The target is rho guanine nucleotide exchange factor 6-like isoform X1 from Acropora digitifera, possibly a single domain of it.

Target sequence: MGLKPRQIVSWFVALGLLEQHQDTNDLELDSFLLDILKDGSLLCRLLNRLKPSTINKIYQERVTEEQRADNITSFLRACQELQLKDDEIFCPTDLDSPESFPRVLQTLDSLENVATGLCNILIETCSDKKSSSYKSIKTQPNQINFAKLSPT

Starting minibinder sequence: SQEQQDLRAETIIDSLLFLFFRKTIKSGGEYPSTIEAYEIRMEAGKKVARENPKASVKEIIKKLLEELEKLGKPSQKSFAKFLREVLAQ

In silico complex, binder last:
Amino acid sequence: MGLKPRQIVSWFVALGLLEQHQDTNDLELDSFLLDILKDGSLLCRLLNRLKPSTINKIYQERVTEEQRADNITSFLRACQELQLKDDEIFCPTDLDSPESFPRVLQTLDSLENVATGLCNILIETCSDKKSSSYKSIKTQPNQINFAKLSPT
Amino acid sequence: SQEQQDLRAETIIDSLLFLFFRKTIKSGGEYPSTIEAYEIRMEAGKKVARENPKASVKEIIKKLLEELEKLGKPSQKSFAKFLREVLAQ
């Protein structure tokens, strides 16, 4: 069982991407999330916070449909570069309807798991020079130095 | 450069905040942070990184904790405790 909609909102708040809003009830969270994610900009900003400079152009404010498509494409390409599997990554049209929202949640849940690995590697390099736990993470071919590469 | 140090600070701060978020959620708590609290943490992190361009991640975390304790704001108390736990590992 992956992240719940409330936890995804909390994730955005934790990174300063969203102000906490206390009036949104659980019944409205799916539509609230779809609304704030629909232009793709918030997704791109989240990705760049997890791995800086991954997406070099993010369209924000009064986003056109072409700019929306570019945002979403950039986000999905970045997910592939972070080694999310194709069956974990939503399609652009999945943002258009509540019926497809579980696909979006699956992608964000997979991304959260990748983010946990990246953050642990960064922080654990400061606390212990023994390589046992770090080596199991570091032996994966899609390691940390993606920060300077931009897909777009 | 200052841009490189800001980016480095952003990476470190965002990673710490994410791990702090996960710890808070897994213990059954709510994450009561605000954009203001986030901005205080990020500005402190950028200041530390700019002043210490060759410092290790551990040194940045230590100095970040010092900066936040000096400010003494209640909004940073739980995060400062989390940083002490990170440094104790």
């Amino acid at each position: 069982m992956g992240l719940k909609p409330r936890q995804i909102v909390s994730w955005f708040v934790a990174l300063g991407l969203l102000e906490q809003h206390q009036d949104t009830n659980d019944l409205e969270l799916d539509s609230f999330l779809l609304d704030i994610l629909k232009d793709g900009s918030l997704l791109c900003r989240l990705l760049n916070r997890l791995k800086p400079s991954t997406i070099n152009k993010i369209y924000q404010e009064r986003v056109t449909e072409e700019q929306r498509a570019d945002n979403i494409t950039s986000f999905l390409r970045a997910c592939q570069e972070l080694q999310l599997k194709d069956d974990e990554i939503f399609c652009p049209t999945d943002l258009d309807s509540p019926e497809s929202f579980p696909r979006v949640l699956q992608t964000l849940d997979s991304l959260e798991n990748v983010a946990t690995g990246l953050c642990n590697i960064l922080i654990e390099t400061c606390s212990d020079k023994k390589s046992s736990s770090y080596k199991s993470i570091k032996t994966q071919p899609n390691q940390i130095n993606f920060a300077k590469l931009s897909p777009t | 450069s200052q841009e490189q140090q800001d980016l480095r600070a952003e990476t470190i701060i965002d990673s710490l905040l994410f791990l702090f978020f996960r710890k808070t959620i897994k213990s059954g708590g709510e994450y009561p942070s605000t954009i203001e609290a986030y901005e205080i943490r990020m500005e402190a992190g950028k200041k530390v990184a700019r002043e210490n361009p060759k410092a290790s991640v551990k040194e940045i975390i230590k100095k970040l904790l010092e900066e936040l304790e000096k400010l003494g704001k209640p909004s940073q108390k739980s995060f400062a405790k989390f940083l002490r736990e990170v440094l104790a590992q």

Every structure and every effect on binding described here was predicted by computer, and none was measured.

We began with Ser33→Met, in a binder loop, and it ranked worse than the starting design. The serine had only grazed target Val13 and Gln20, yet with methionine the complex could no longer be placed with confidence. Such faint contacts do not explain the loss, though the loop may need a small or polar residue. The starting design remained the running best.

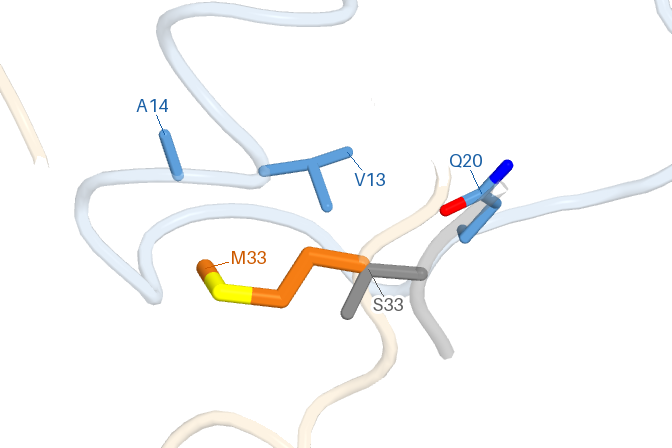
Ser33→Met near target Val13, Ala14 and Gln20, with the old side chain gray, the new one orange and target residues blue. In every panel, a dashed line is a polar contact in that particular model; the discussion ignores those that don't recur across predictions.

Round two tried Phe21→Trp in the binder's first helix, and the design ranked far better. Phenylalanine had rested against target Ser10, Trp11 and Ala14. Tryptophan kept those neighbors, reached Leu3 and Glu112 as well, and hydrogen-bonded to Ser10. Its larger ring system probably covered this patch more fully, while offering an NH donor that phenylalanine lacks. This became the running best.

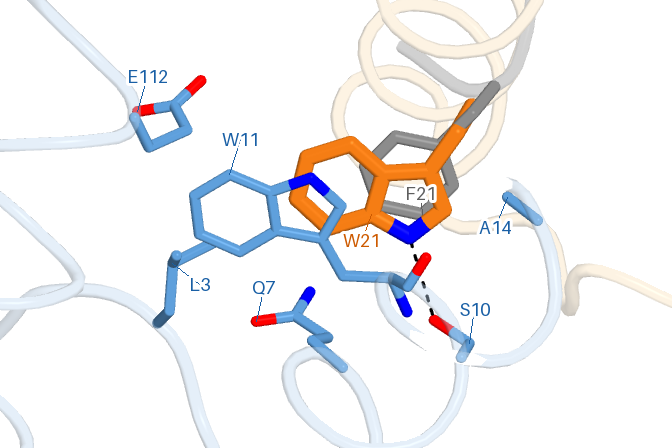
Phe21→Trp among target Leu3, Gln7, Ser10, Trp11, Ala14 and Glu112.

Next came Asp14→Asn, on the same helix, an edit expected to enhance affinity. Aspartate had formed a salt bridge with target Arg49. Asparagine still lay against that arginine but hydrogen-bonded to its backbone instead. Binder Tyr38 also settled against Arg49, while binder Val57 left target Cys126. A neutral amide may suit this spot because it can donate a hydrogen bond and is cheaper to shield from water than a charge. Asn14 joined Trp21 in the running best.

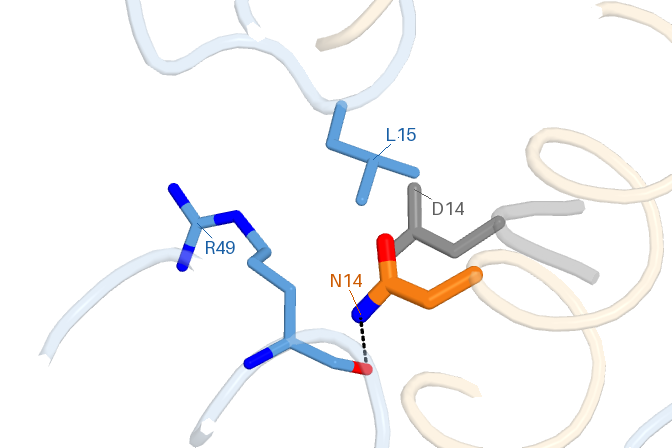
Asp14→Asn beside target Leu15 and Arg49.

Round four combined Thr11→Val, Ile25→Phe, Lys26→Phe and Ile35→Asp, and it ranked far worse. On the first helix, Val11 pressed more closely on target Pro52, Phe25 kept the contact with target Gln7, and position 26 still had no steady partner. On the second helix, Ile35 had packed against target Leu18 and Glu19, whereas aspartate only brushed Glu19 and Gln20. Trading hydrophobic packing for an acid beside another acid is a plausible cause, but the edits were not separated. We kept none of them.

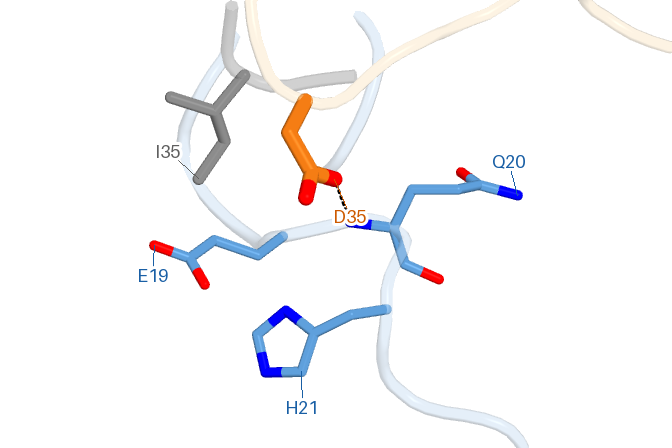
Ile35→Asp near target Glu19, Gln20 and His21, with the old binder laid onto the new pose.

With Glu30→Lys, the ranking stayed about the same. Neither side chain at this binder loop position touched the target consistently, which probably explains why even reversing the charge mattered so little. The running best kept its glutamate.

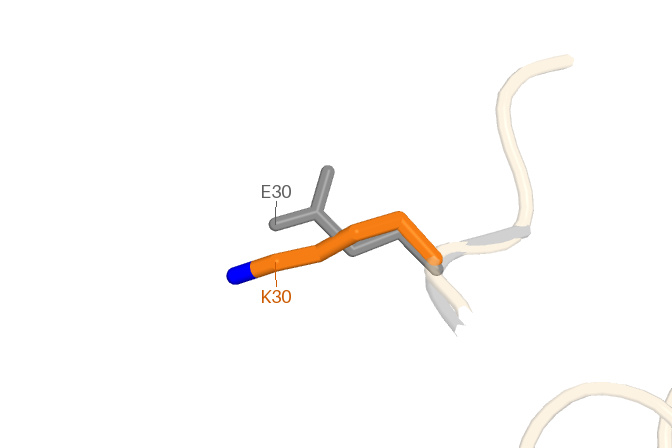
Glu30→Lys, with no target residue close enough to be drawn.

In round six, Gln4→Arg, Leu7→Met, Ile35→Thr and Lys58→Met together ranked far worse. Met7 stayed on target Pro52, but Arg4 lost a faint touch with Pro151, Thr35 gave up Leu18 and Glu19, and Met58, on the third helix, gave up Cys126. The whole pose shifted. Binder Tyr38 lost target Leu15 and its hydrogen bond to Arg49, and binder Leu19 lost target Ile123. New contacts by binder Tyr38 and Val57 apparently did not compensate. Replacing Ile35 had again accompanied a large drop, though again in company, and the set was discarded.

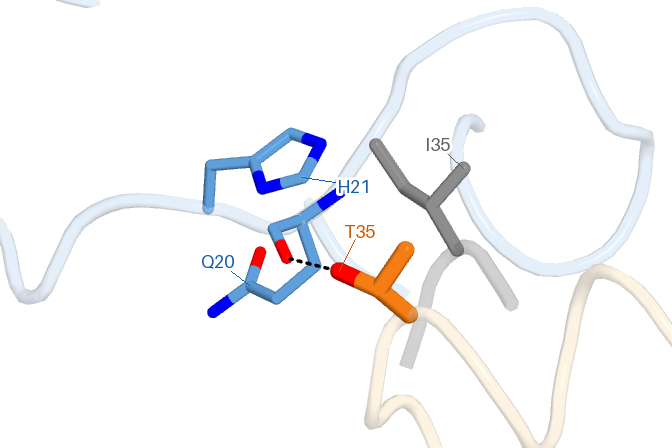
Ile35→Thr near target Gln20 and His21, with the old binder laid onto the new pose.

Round seven made the single edit Leu7→Glu, early in the binder's first helix, and ranked about level with the running best. Glutamate lay against target Pro52 as leucine had, presumably through the carbon portion of its side chain, and binder Val57 returned to target Cys126. The position seemed to tolerate a charge, but the edit was not adopted.

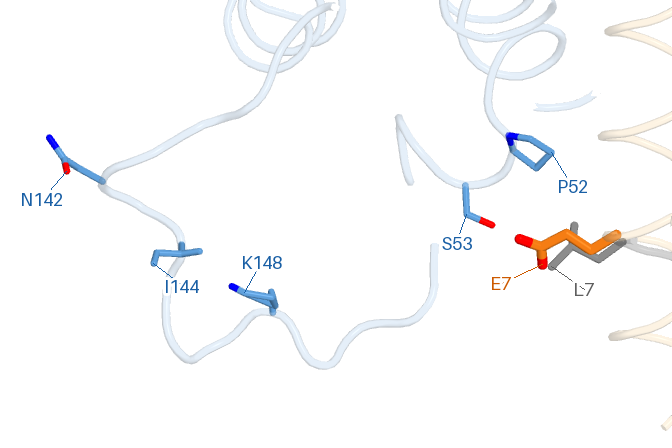
Leu7→Glu near target Pro52, Ser53 and Lys148.

We then came to Ile12→Leu, Leu17→Trp, Leu19→Val and Lys54→Arg, a set expected to reduce affinity greatly. Leu12 kept target Leu122, Val19 kept Cys119 and Ile123, and Arg54, like the lysine, found no steady partner. Trp17 even gained packing and a backbone hydrogen bond with target Ala14, although binder Trp21 lost target Leu3. These contacts hardly account for so large a drop. The bulky tryptophan may have crowded its surroundings, or valine may have suited the helix less well than leucine. The running best stood.

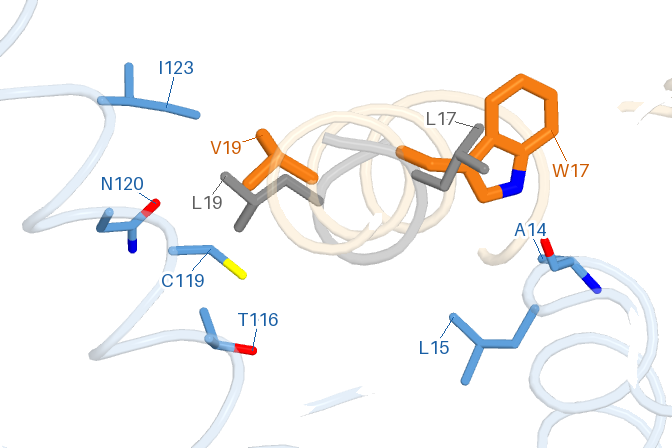
Leu19→Val and Leu17→Trp, with target Ala14, Leu15, Cys119 and Ile123.

Round nine changed only Leu19→Glu, and it ranked worse. Leucine had sat against target Cys119 and Ile123, while glutamate scarcely reached Cys119. Its neighbors on the first helix loosened too: Ser15 left target Cys119, Leu16 left Ile123, and Arg22 lost its salt bridge to Glu112. Binder Trp21 picked up target Gln7, but a carboxylate on this nonpolar patch seemed to unsettle the helix's grip. Leucine stayed.

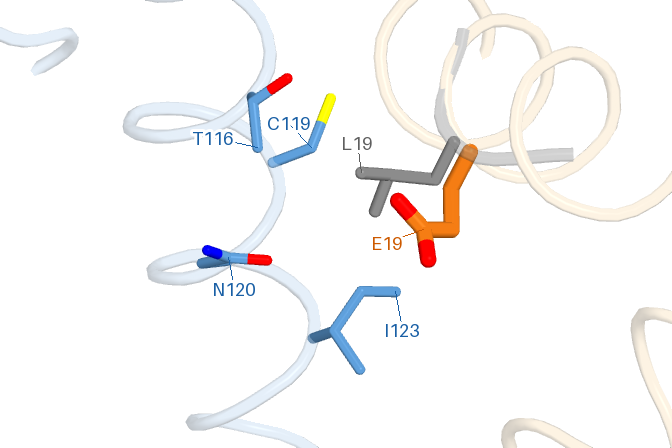
Leu19→Glu facing target Thr116, Cys119, Asn120 and Ile123.

Leu7→Gln, in round ten, made no real difference to the ranking. The glutamine held on to target Pro52 and added a hydrogen bond to Ser53, while binder Ser15 gained target Ile123. A hydrogen bond at the rim of an interface often earns little, since water offers a similar one, and that may have applied here. The edit was left behind.

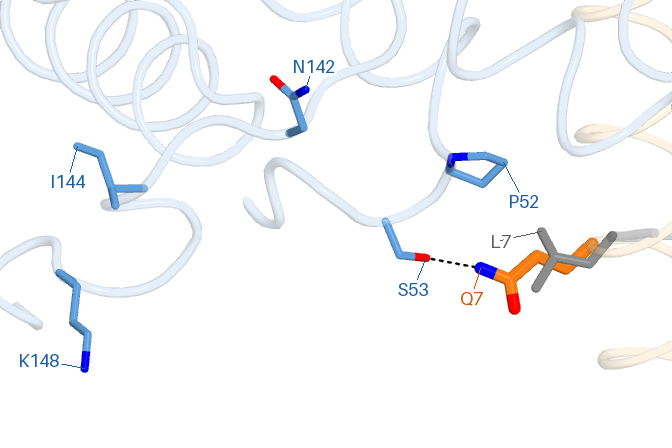
Leu7→Gln near target Pro52, Ser53 and Lys148.

Round eleven, Leu7→Val, also ranked about the same. The shorter side chain all but lost target Pro52 at no evident cost, which suggested that this packing contributed little. Leu7 remained in the running best.

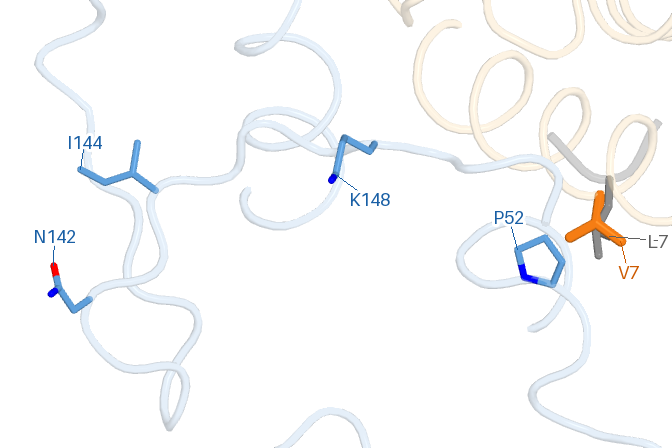
Leu7→Val near target Pro52, Asn142, Ile144 and Lys148.

The following round brought Phe18→Arg, Arg22→His, Tyr38→Arg and Lys58→Leu, and the result ranked far worse. No reliable pose emerged, so we could only look at what had been removed. Phe18 had nestled among target Trp11, Leu50, Glu112, Ala115, Thr116 and Cys119. Arg22 had paired with Glu112 and hydrogen-bonded to Thr116. Tyr38 had covered Leu15 and Gly16 and hydrogen-bonded to Arg49, and Lys58 had leaned on Cys126. Putting positive charges into a largely nonpolar pocket and beside a target arginine was probably costly, though no one edit could be blamed. All were dropped.

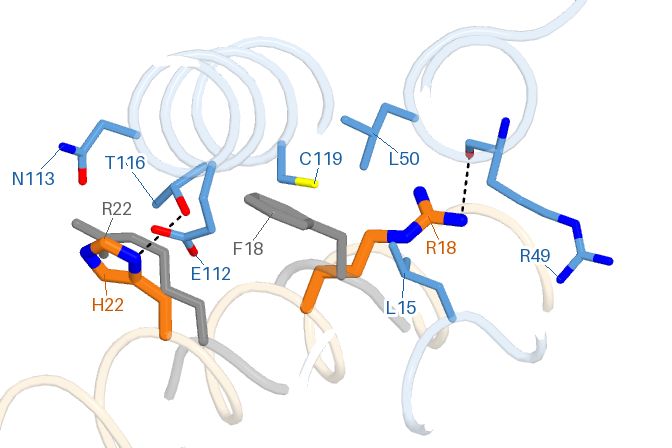
Phe18→Arg and Arg22→His, with target Leu15, Arg49, Leu50, Glu112, Thr116 and Cys119.

Round thirteen tried Ser15→Trp, Leu19→Tyr, Arg22→Lys and Tyr38→Glu, which together were expected to reduce affinity sharply. Where serine had met only target Cys119, Trp15 also reached Leu118, Leu122, Ile144, Phe146 and Leu149, and hydrogen-bonded to the backbone of Leu50. Tyr19 and Lys22 preserved their predecessors' contacts. But Glu38 lost the tyrosine's hold on target Leu15 and Arg49, binder Ile35 lost target Leu18, and binder Leu16 moved from target Ile123 to Leu122. The second helix's weakened grip may have outweighed any gain, or the larger rings may have strained the fit. Added contacts did not guarantee a better design, and the running best was unchanged.

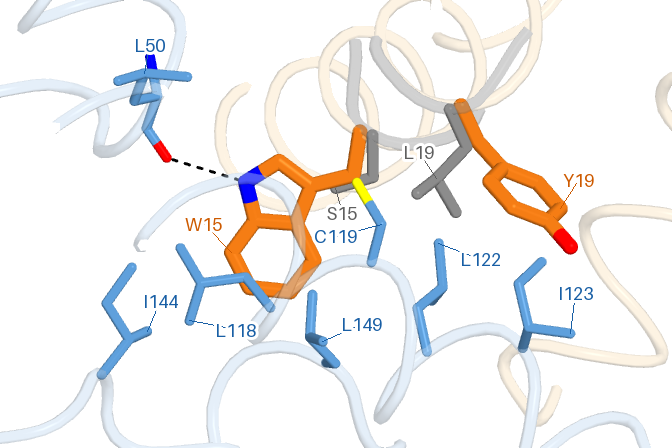
Ser15→Trp and Leu19→Tyr among target Leu50, Leu118, Cys119, Leu122, Ile123, Ile144 and Leu149.

Leu16→Phe, Leu17→Phe, Lys26→Val and Val86→Glu followed, and ranked far worse. Phe16 still met target Ile123, Phe17 still skimmed Ala14 and Leu15, and position 26 remained without a partner. On the fourth helix, position 86 exchanged a slight touch on target Ile123 for one on Tyr134. The interface offered no clear explanation, so the damage may have lain in the binder's own packing. These edits were set aside.

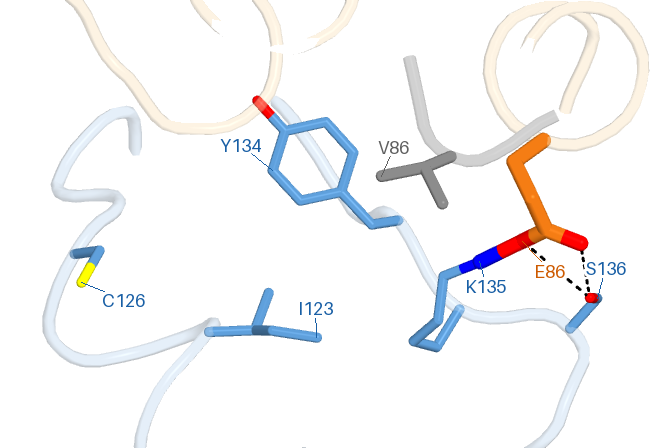
Val86→Glu near target Ile123, Cys126 and Tyr134.

In round fifteen, Tyr31→Met left the ranking essentially where it was. Both side chains rested on target Ala14, so this binder loop position apparently did not need an aromatic ring. The tyrosine was retained.

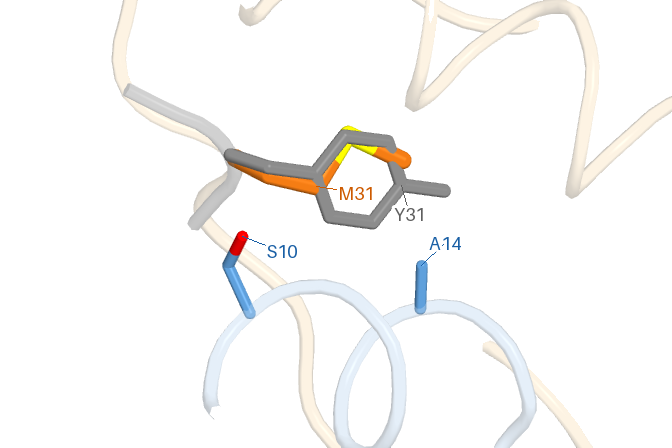
Tyr31→Met beside target Ser10 and Ala14.

Round sixteen combined Leu7→Glu, Phe20→Gln, Arg22→Lys and Lys26→Glu, all on the first helix, and it ranked better. Glu7 kept target Pro52 and this time added a hydrogen bond to Ser53 and a salt bridge to Lys148. Lys22 maintained the salt bridge to target Glu112 and the packing on Thr116, but lost the hydrogen bond there. Positions 20 and 26 had no steady target contact before or after. Since Leu7→Glu alone had made no difference, the gain seemed to need at least one of the other edits, perhaps through changes in the helix's surface or charge. The whole set was carried forward.

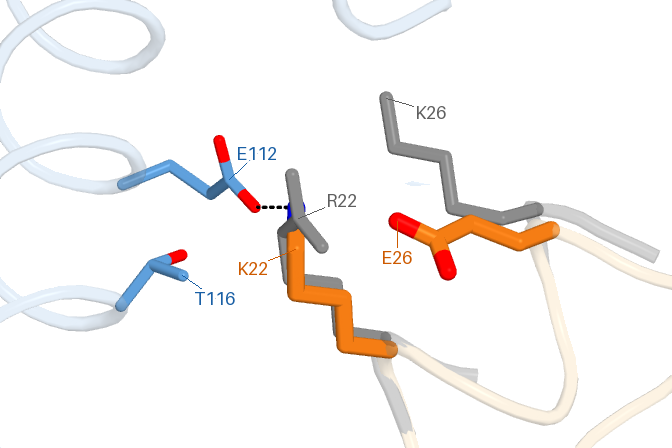
Arg22→Lys and Lys26→Glu, with target Glu112 and Thr116.

That made it the best design overall, carrying Leu7→Glu, Asp14→Asn, Phe20→Gln, Phe21→Trp, Arg22→Lys and Lys26→Glu. It ranked far better than the start, and its interface was predicted with confidence.

Final minibinder sequence: SQEQQDERAETIINSLLFLQWKKTIESGGEYPSTIEAYEIRMEAGKKVARENPKASVKEIIKKLLEELEKLGKPSQKSFAKFLREVLAQ

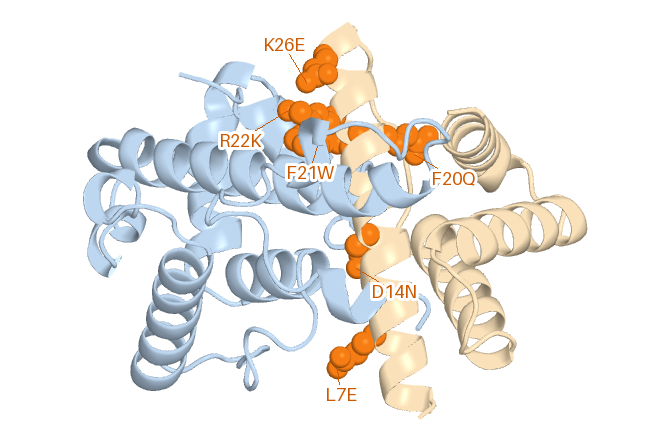
The whole final complex, with the target pale blue, the binder pale orange and the side chains that differ from the start as orange spheres.

So what did this target want? The predictions favored an interface carried mainly by the binder's first helix. The clearest evidence came from single edits: tryptophan at 21 over target Ser10, Trp11 and Ala14, a neutral amide at 14 against the backbone of target Arg49, and leucine rather than an acid at 19 on target Cys119 and Ile123.

They also favored keeping aromatic Phe18 in its pocket, a positive side chain at 22 for target Glu112, and, on the second helix, hydrophobic Ile35 on target Leu18 and aromatic Tyr38 by target Leu15 and Arg49. That evidence was less direct, because those positions changed only in groups. Binder positions 7, 30 and 31 tolerated the single edits tried, with Glu7 able to pair with target Lys148.

The predictions argued against methionine at binder position 33 and against charges at 19 or, less certainly, at 18, 35 and 38. They also urged caution with large rings at 15, 16, 17 and 19, which appeared only in combinations that ranked far worse.